# Fitting a Minibinder to an HNH Nuclease Domain Protein

How can a small helical protein cover a surface where greasy side chains lie right beside acidic ones? Nonpolar groups gain from leaving water, while charged groups pay for it unless they find a partner. That is the problem at this site on an HNH nuclease domain-containing protein from Talaromyces.

The target sequence: MELATRLLELANPLHAAGSVIGSKLLSPVKFEPGGLYILLSDIGDTVQFHWGLYLATTAHAGHIFHLIHGPQTGYRWMYQAKKTRENAIPYSVNLLFGLKIDVIQDCLHVPLANRLAQIHESETLSSLPVEKINCQMWIREALYALDEEGYIKLGGNMDDLETDAWMAAAQNKLCKRRTVINSIHSI

The starting binder, with 64 residues: MRRARRELREMLRELARFAQKILKRFKRNGGDPGSPDVEQFIQFLFQLVKEKIKELREQLEQEQ

Predicted structure:
Amino acid sequence: MELATRLLELANPLHAAGSVIGSKLLSPVKFEPGGLYILLSDIGDTVQFHWGLYLATTAHAGHIFHLIHGPQTGYRWMYQAKKTRENAIPYSVNLLFGLKIDVIQDCLHVPLANRLAQIHESETLSSLPVEKINCQMWIREALYALDEEGYIKLGGNMDDLETDAWMAAAQNKLCKRRTVINSIHSI
Amino acid sequence: MRRARRELREMLRELARFAQKILKRFKRNGGDPGSPDVEQFIQFLFQLVKEKIKELREQLEQEQ
Repeated sequence: MELATRLLELANPLHAAGSVIGSKLLSPVKFEPGGLYILLSDIGDTVQFHWGLYLATTAHAGHIFHLIHGPQTGYRWMYQAKKTRENAIPYSVNLLFGLKIDVIQDCLHVPLANRLAQIHESETLSSLPVEKINCQMWIREALYALDEEGYIKLGGNMDDLETDAWMAAAQNKLCKRRTVINSIHSI
Repeated sequence: MRRARRELREMLRELARFAQKILKRFKRNGGDPGSPDVEQFIQFLFQLVKEKIKELREQLEQEQ
């Protein structure tokens, strides 16, 4: 995909095949049950965001899987898997961008959660400095693992996926909006 | 002032990391470095820097 075409798609709230529900920060965004999403959330920085995986179990609730870092973790990157409260993610004022990666059959939700729990210890114990191990690197490992084991099908280049999501989140922050793309981002 | 300079430097480093990957992708797809597509991307990067500078200026004004 050419860069200019991609930028136009990300700037247009109705871009791409399928539905994009662009909304102001006060409006809820909708997720599709069974969808596995990458979420980028505002952390008060222009170009850095929080990255997480979200498995929607209903339009309004699901499970988030991510690394967290802050005072509550002693400033270490720690894995968190958490069932979200009803409407917490759809109404989150910090959410900038969501991208559906695939649809996960109900019977695979628990196995998927169990698999993701095994990744965080590898990254925590890696040779990388703790402040350089981050939520985005965890997402990269998670998606590769899920793809390798057949939970999802990644069709494209991981760097392209990451830069597309980053550009969408950065543009959304500049425009004070948030969007979710429900067309599957696979090739 | 020192904090603002450090924050801008860190922001530029992160921009460079993503920009390098995006420009490699453009080159991989046969794009011309002087094309309108690259120019549009460069303008997007400038917009991000301008917004950061605006935020830093506003923070300094509120601390008066």

Every structure and outcome here is computed, not measured. Each variant is compared with the reference, the best design so far. Substitutions are always in the binder.

## 1. M11I and I22L

In the first helix, M11 rests on target V47, and I22 on target L3, T163, W166 and M167. Are M11I and I22L as mild as they look?

Predicted affinity is far lower, and the starting design stays. With no reliable placement of the binder, contacts cannot explain why, though side-chain shape may matter.

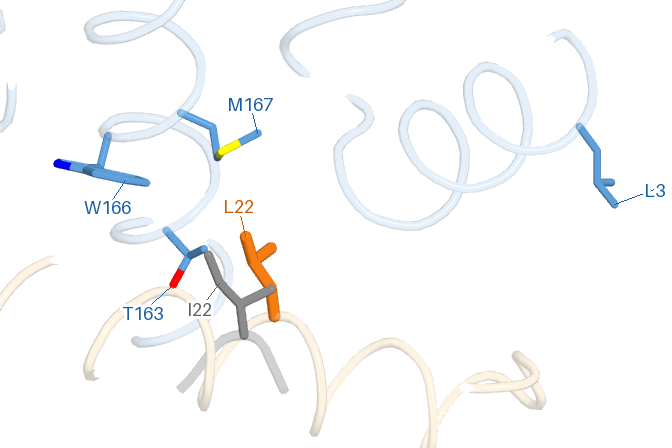
I22L with target L3, T163, W166 and M167, showing the old side chain in gray, the new in orange and target residues in blue. Here and below, any dashes link polar atoms that lie close in one sampled model; the description keeps to bonds found in a majority of the models.

## 2. Q47V and E55Y

In the second helix, Q47 lies against target L174, and E55 hydrogen-bonds to target T46. What do Q47V and E55Y do?

The variant is predicted to bind much more weakly and is dropped. Its docking is too uncertain to reveal a cause.

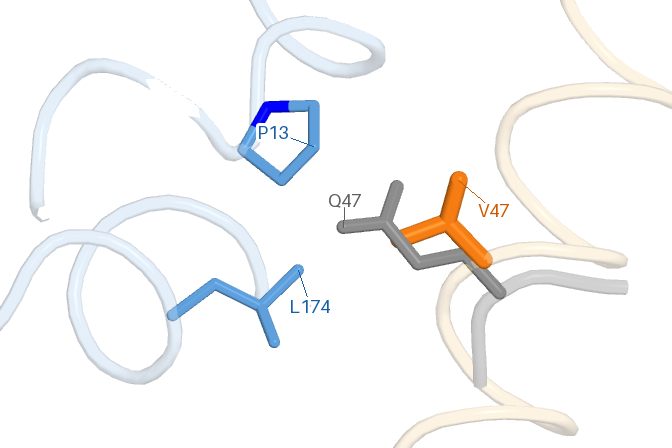
Q47V with target P13 and L174.

## 3. F18Y, K24R and F46A

F18 sits on target T163 and W166, while K24 and F46 lack lasting contacts. How do F18Y, K24R and F46A fare?

They outperform the start in silico and form the new reference. Y18 keeps the packing and hydrogen-bonds to target Q136. Its hydroxyl plausibly helps, although it is not tested alone.

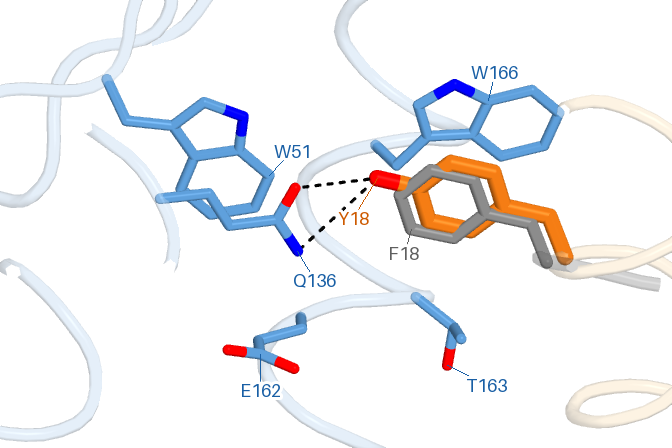
F18Y with target Q136, T163 and W166.

## 4. E14T, R25Y and Q47M

E14 touches target Q48, Q47 touches target L174, and R25 forms salt bridges with target D160 and D164. What follows from E14T, R25Y and Q47M?

This variant is far inferior by the score, so the reference holds. T14 hydrogen-bonds to target Q48, but Y25 only grazes D160, as M47 does L174. Removing a positive charge beside the aspartates is the likeliest cost.

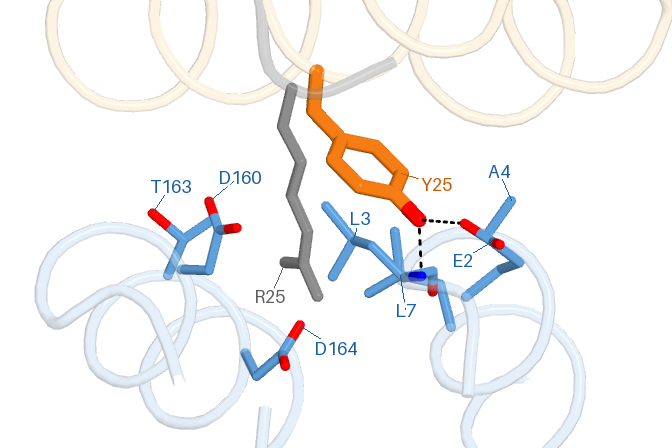
R25Y with target L3, D160 and D164.

## 5. N29Q and L48M

N29 has no regular partner, whereas L48 nestles among target T46, W166, A170 and L174. Do N29Q and L48M make a difference?

Predicted affinity is lower, and neither is kept. M48 reaches the same residues, but binder F44 loses target W166. Flexible methionine may support the surrounding packing less well.

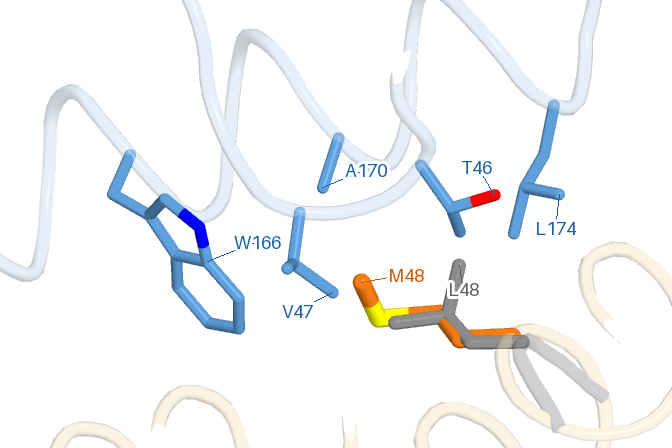
L48M with target T46, W166, A170 and L174.

## 6. D37Y and L48F

D37 touches target A4, and L48 occupies that same largely nonpolar patch. What about aromatic rings, through D37Y and L48F?

The pair underperforms badly in silico and is discarded. No dependable complex emerges, so crowding by F48 is only a guess.

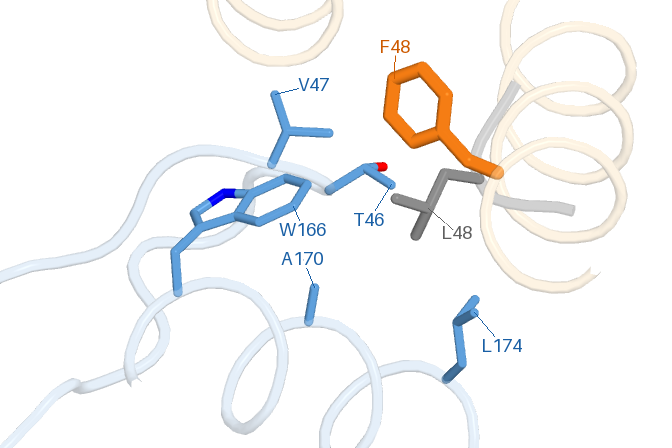
L48F, overlaid on the reference pose, with target T46, W166, A170 and L174.

## 7. E14T, K21L, G31I and Q59K

E14 meets target Q48, and K21 lies on target D159 and T163, pairing its charge with D159. G31, in the loop, and Q59 have no consistent contacts. Where do E14T, K21L, G31I and Q59K lead?

The variant is predicted to bind more tightly and becomes the reference. T14 touches target V47 and hydrogen-bonds to Q48, L21 retains the packing, and I31 reaches target L10. Binder F26 also gains target L7. Added nonpolar contact may outweigh the lost salt bridge.

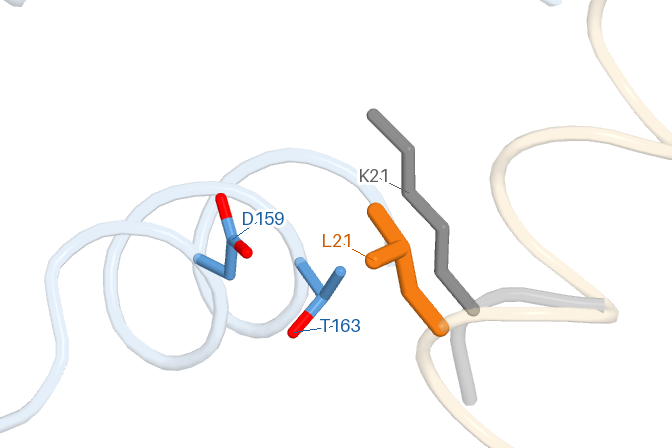
K21L with target D159 and T163.

## 8. R17Y, Y18R, Q40S and F41V

R17 brushes target Q136 and E162, and Y18 hydrogen-bonds to Q136. Q40 contacts target M1 and L3, and F41 covers target L3 and M167. What happens with R17Y, Y18R, Q40S and F41V?

Predicted affinity is about the same, and the reference stands. R18 preserves contact with target Q136 and W166, while Y17, S40 and V41 make only glancing contacts. New packing by binder F26, L45 and L48 may compensate.

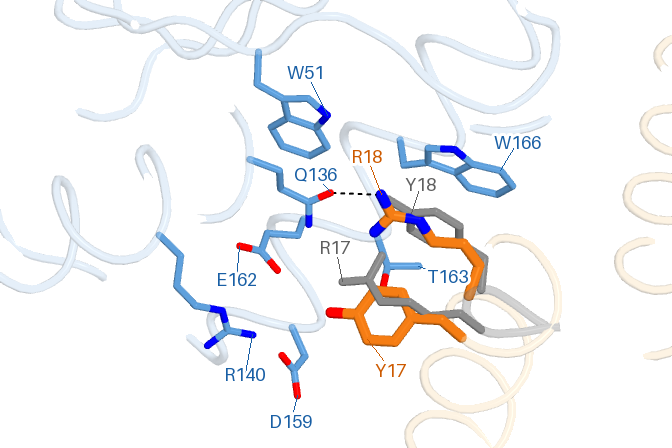
Y18R and R17Y with target Q136, R140, E162 and W166.

## 9. L15Y and F41L

L15 leans on target V47 and W166, and F41 on target L3 and M167. How does the site respond to L15Y and F41L?

Modelled binding is weaker, so both are left behind. Y15 keeps the same partners, but L41 scarcely reaches its own, and binder K52 loses a salt bridge to target D45. The fit may have loosened in several places.

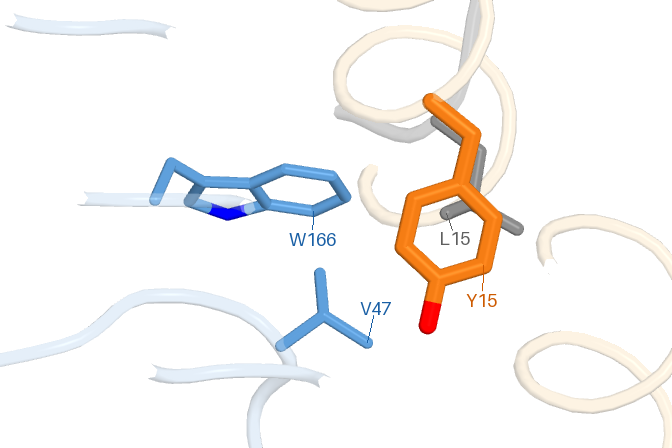
L15Y with target V47 and W166.

## 10. R13E and R17Y

R13 has no stable contact, and R17 only skims target Q136 and E162. What comes of R13E and R17Y?

The pair is superior by the score and gives the new reference. E13 settles against target P129, while Y17 packs against target L128 and E162 and hydrogen-bonds to the latter. The wider footprint probably helps. Y17 made only light contact in variant 8, so its neighbors seem to matter.

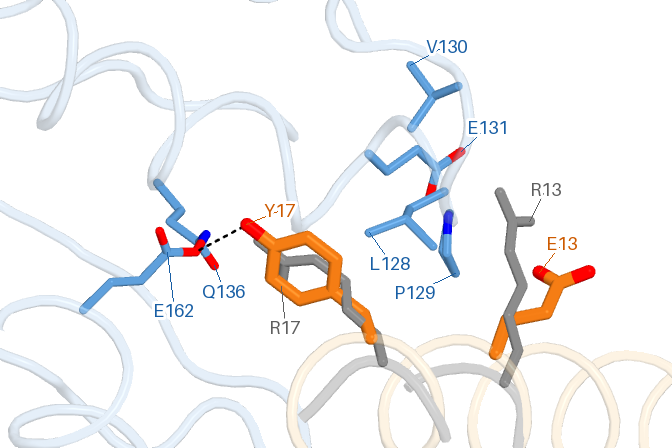
R17Y and R13E with target L128, P129 and E162.

## 11. Y18N, L21N, R25H and F41M

Y18 engages target Q136, E162 and W166; L21, target D159 and T163; R25, target D160 and D164 among others; and F41, target M167. Can Y18N, L21N, R25H and F41M take over those roles?

Predicted affinity falls sharply, and the reference is unchanged. The binder cannot be placed with confidence. Lost packing and charge are both plausible causes.

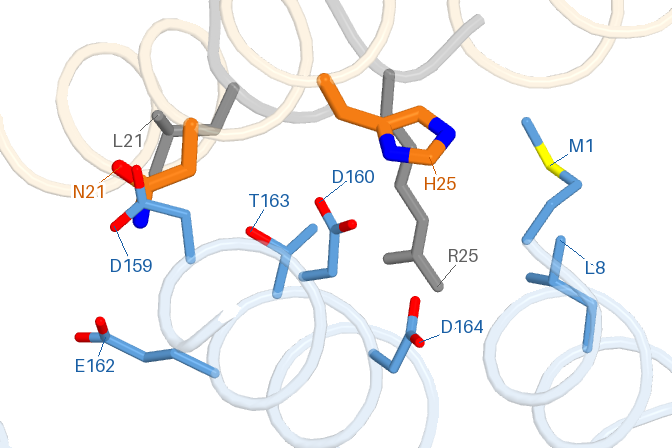
R25H and L21N with target D159, D160, T163 and D164.

## 12. L12F and K54R

Neither L12 nor K54 keeps contact with the target. Will L12F and K54R matter?

The variant performs about equally in silico and is not adopted. Neither new side chain engages the target, which probably explains the tie.

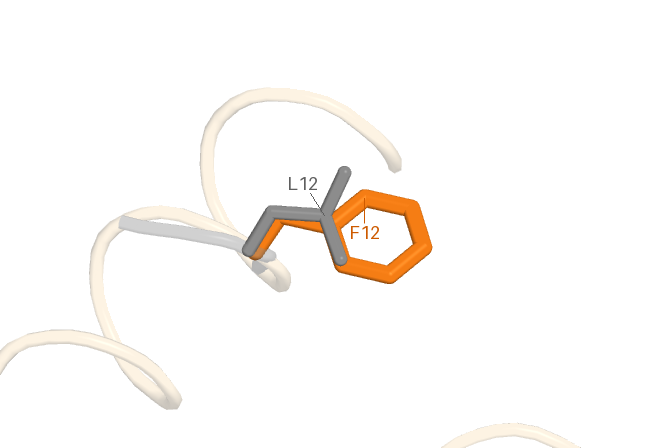
L12F, with no target residue near enough to draw.

## 13. F44W, L48V and E55I

F44 spans target L3, M167, A170, Q171 and L174, beside the patch under L48. E55 hydrogen-bonds to target T46 but lies near the like charge of D45. How do F44W, L48V and E55I compare?

Predicted binding hardly changes, and the reference remains. W44 reaches target W166 and hydrogen-bonds to Q171, V48 retains only target T46, and I55 makes faint contacts. Gains and losses may cancel.

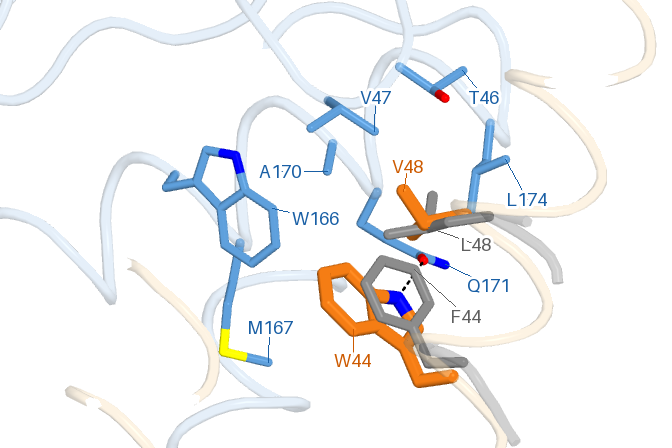
F44W and L48V with target T46, W166, A170 and Q171.

## 14. E10S, Q40L, L45K and E51A

E10, Q40 and L45 lightly touch target Q48, L3 and W166, respectively, and E51 rests on target L174. What should we expect from E10S, Q40L, L45K and E51A?

The variant is predicted to bind far more weakly and is set aside. S10 hydrogen-bonds to target Q48, but L40 and A51 lack partners and the binder shifts. One suspect is the charge of K45, introduced near a nonpolar surface.

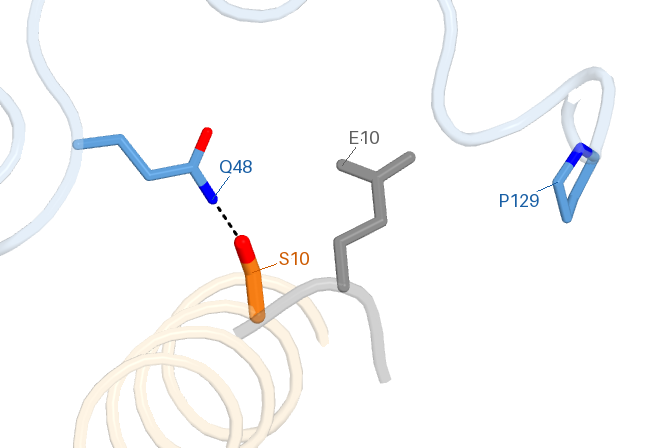
E10S with target Q48 and P129.

## 15. Y17T and N29V

Y17 holds target L128 and E162, while N29 grazes target L10. Do Y17T and N29V suit these positions?

They underperform in silico and are not retained. Neither keeps a target contact, and binder R25 loses its hydrogen bond to target T163. Threonine is probably too short to stand in for tyrosine.

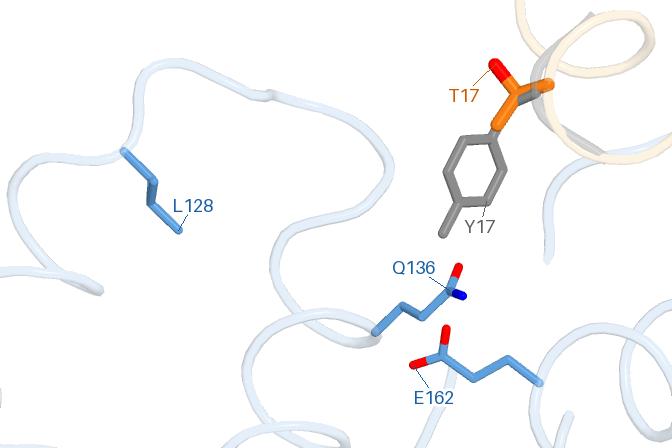
Y17T with target L128, Q136 and E162.

## 16. L23A, D32G and L45F

L23 and D32 have no persistent contacts, and L45 just reaches target W166. What is the effect of L23A, D32G and L45F?

By the score it is roughly a tie, so the reference stays. F45 packs against target W166, but binder I22 loses that residue, suggesting an exchange with little net gain.

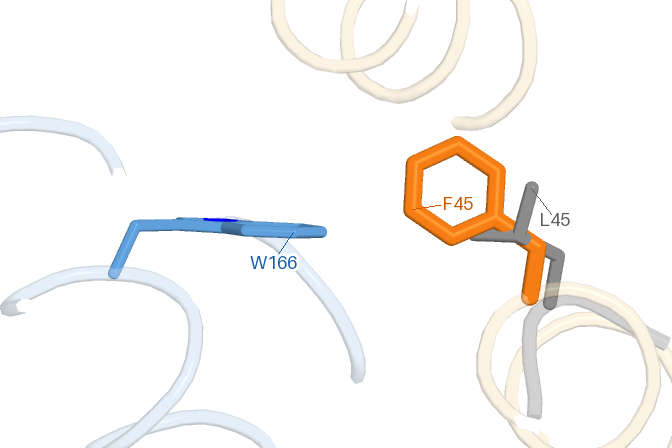
L45F with target W166.

## What does this target want?

The best design is variant 10, carrying F18Y, K24R, F46A, E14T, K21L, G31I, Q59K, R13E and R17Y. It is predicted to bind far more tightly than the start, with a confidently modelled interface.

Its sequence: MRRARRELREMLETLAYYAQLILRRFKRNGIDPGSPDVEQFIQFLAQLVKEKIKELREKLEQEQ

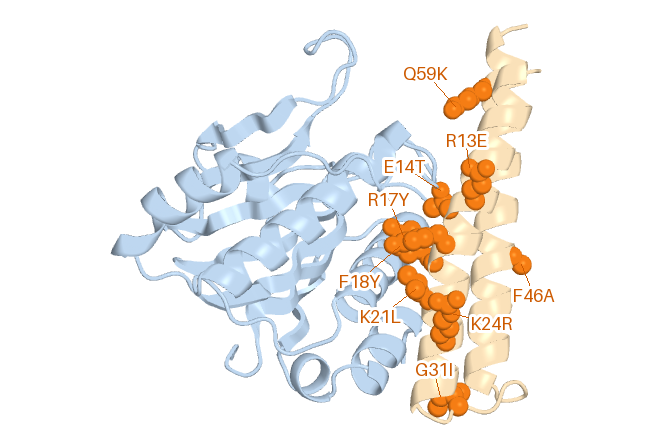
The final complex, with the target pale blue, the binder pale orange and side chains that differ from the start as orange spheres.

The predictions favor a nonpolar center, with binder L15, I22, F44 and L48 covering target W166 and its surroundings, extended by L21, F26 and I31. Around it, they favor side chains that both pack and hydrogen-bond: Y17 at target L128 and E162, and Y18 at target W166 and Q136. Positive charge suits the acidic patch, where binder R25 pairs with target D160 and D164, and binder R28 also meets D160.

They disfavor variants that replace R25, shorten Y17, put methionine or phenylalanine at binder position 48, or place lysine at 45. Even conservative swaps at 11 and 22 fare poorly together. Because every variant combines substitutions, these preferences remain inferences about any single position.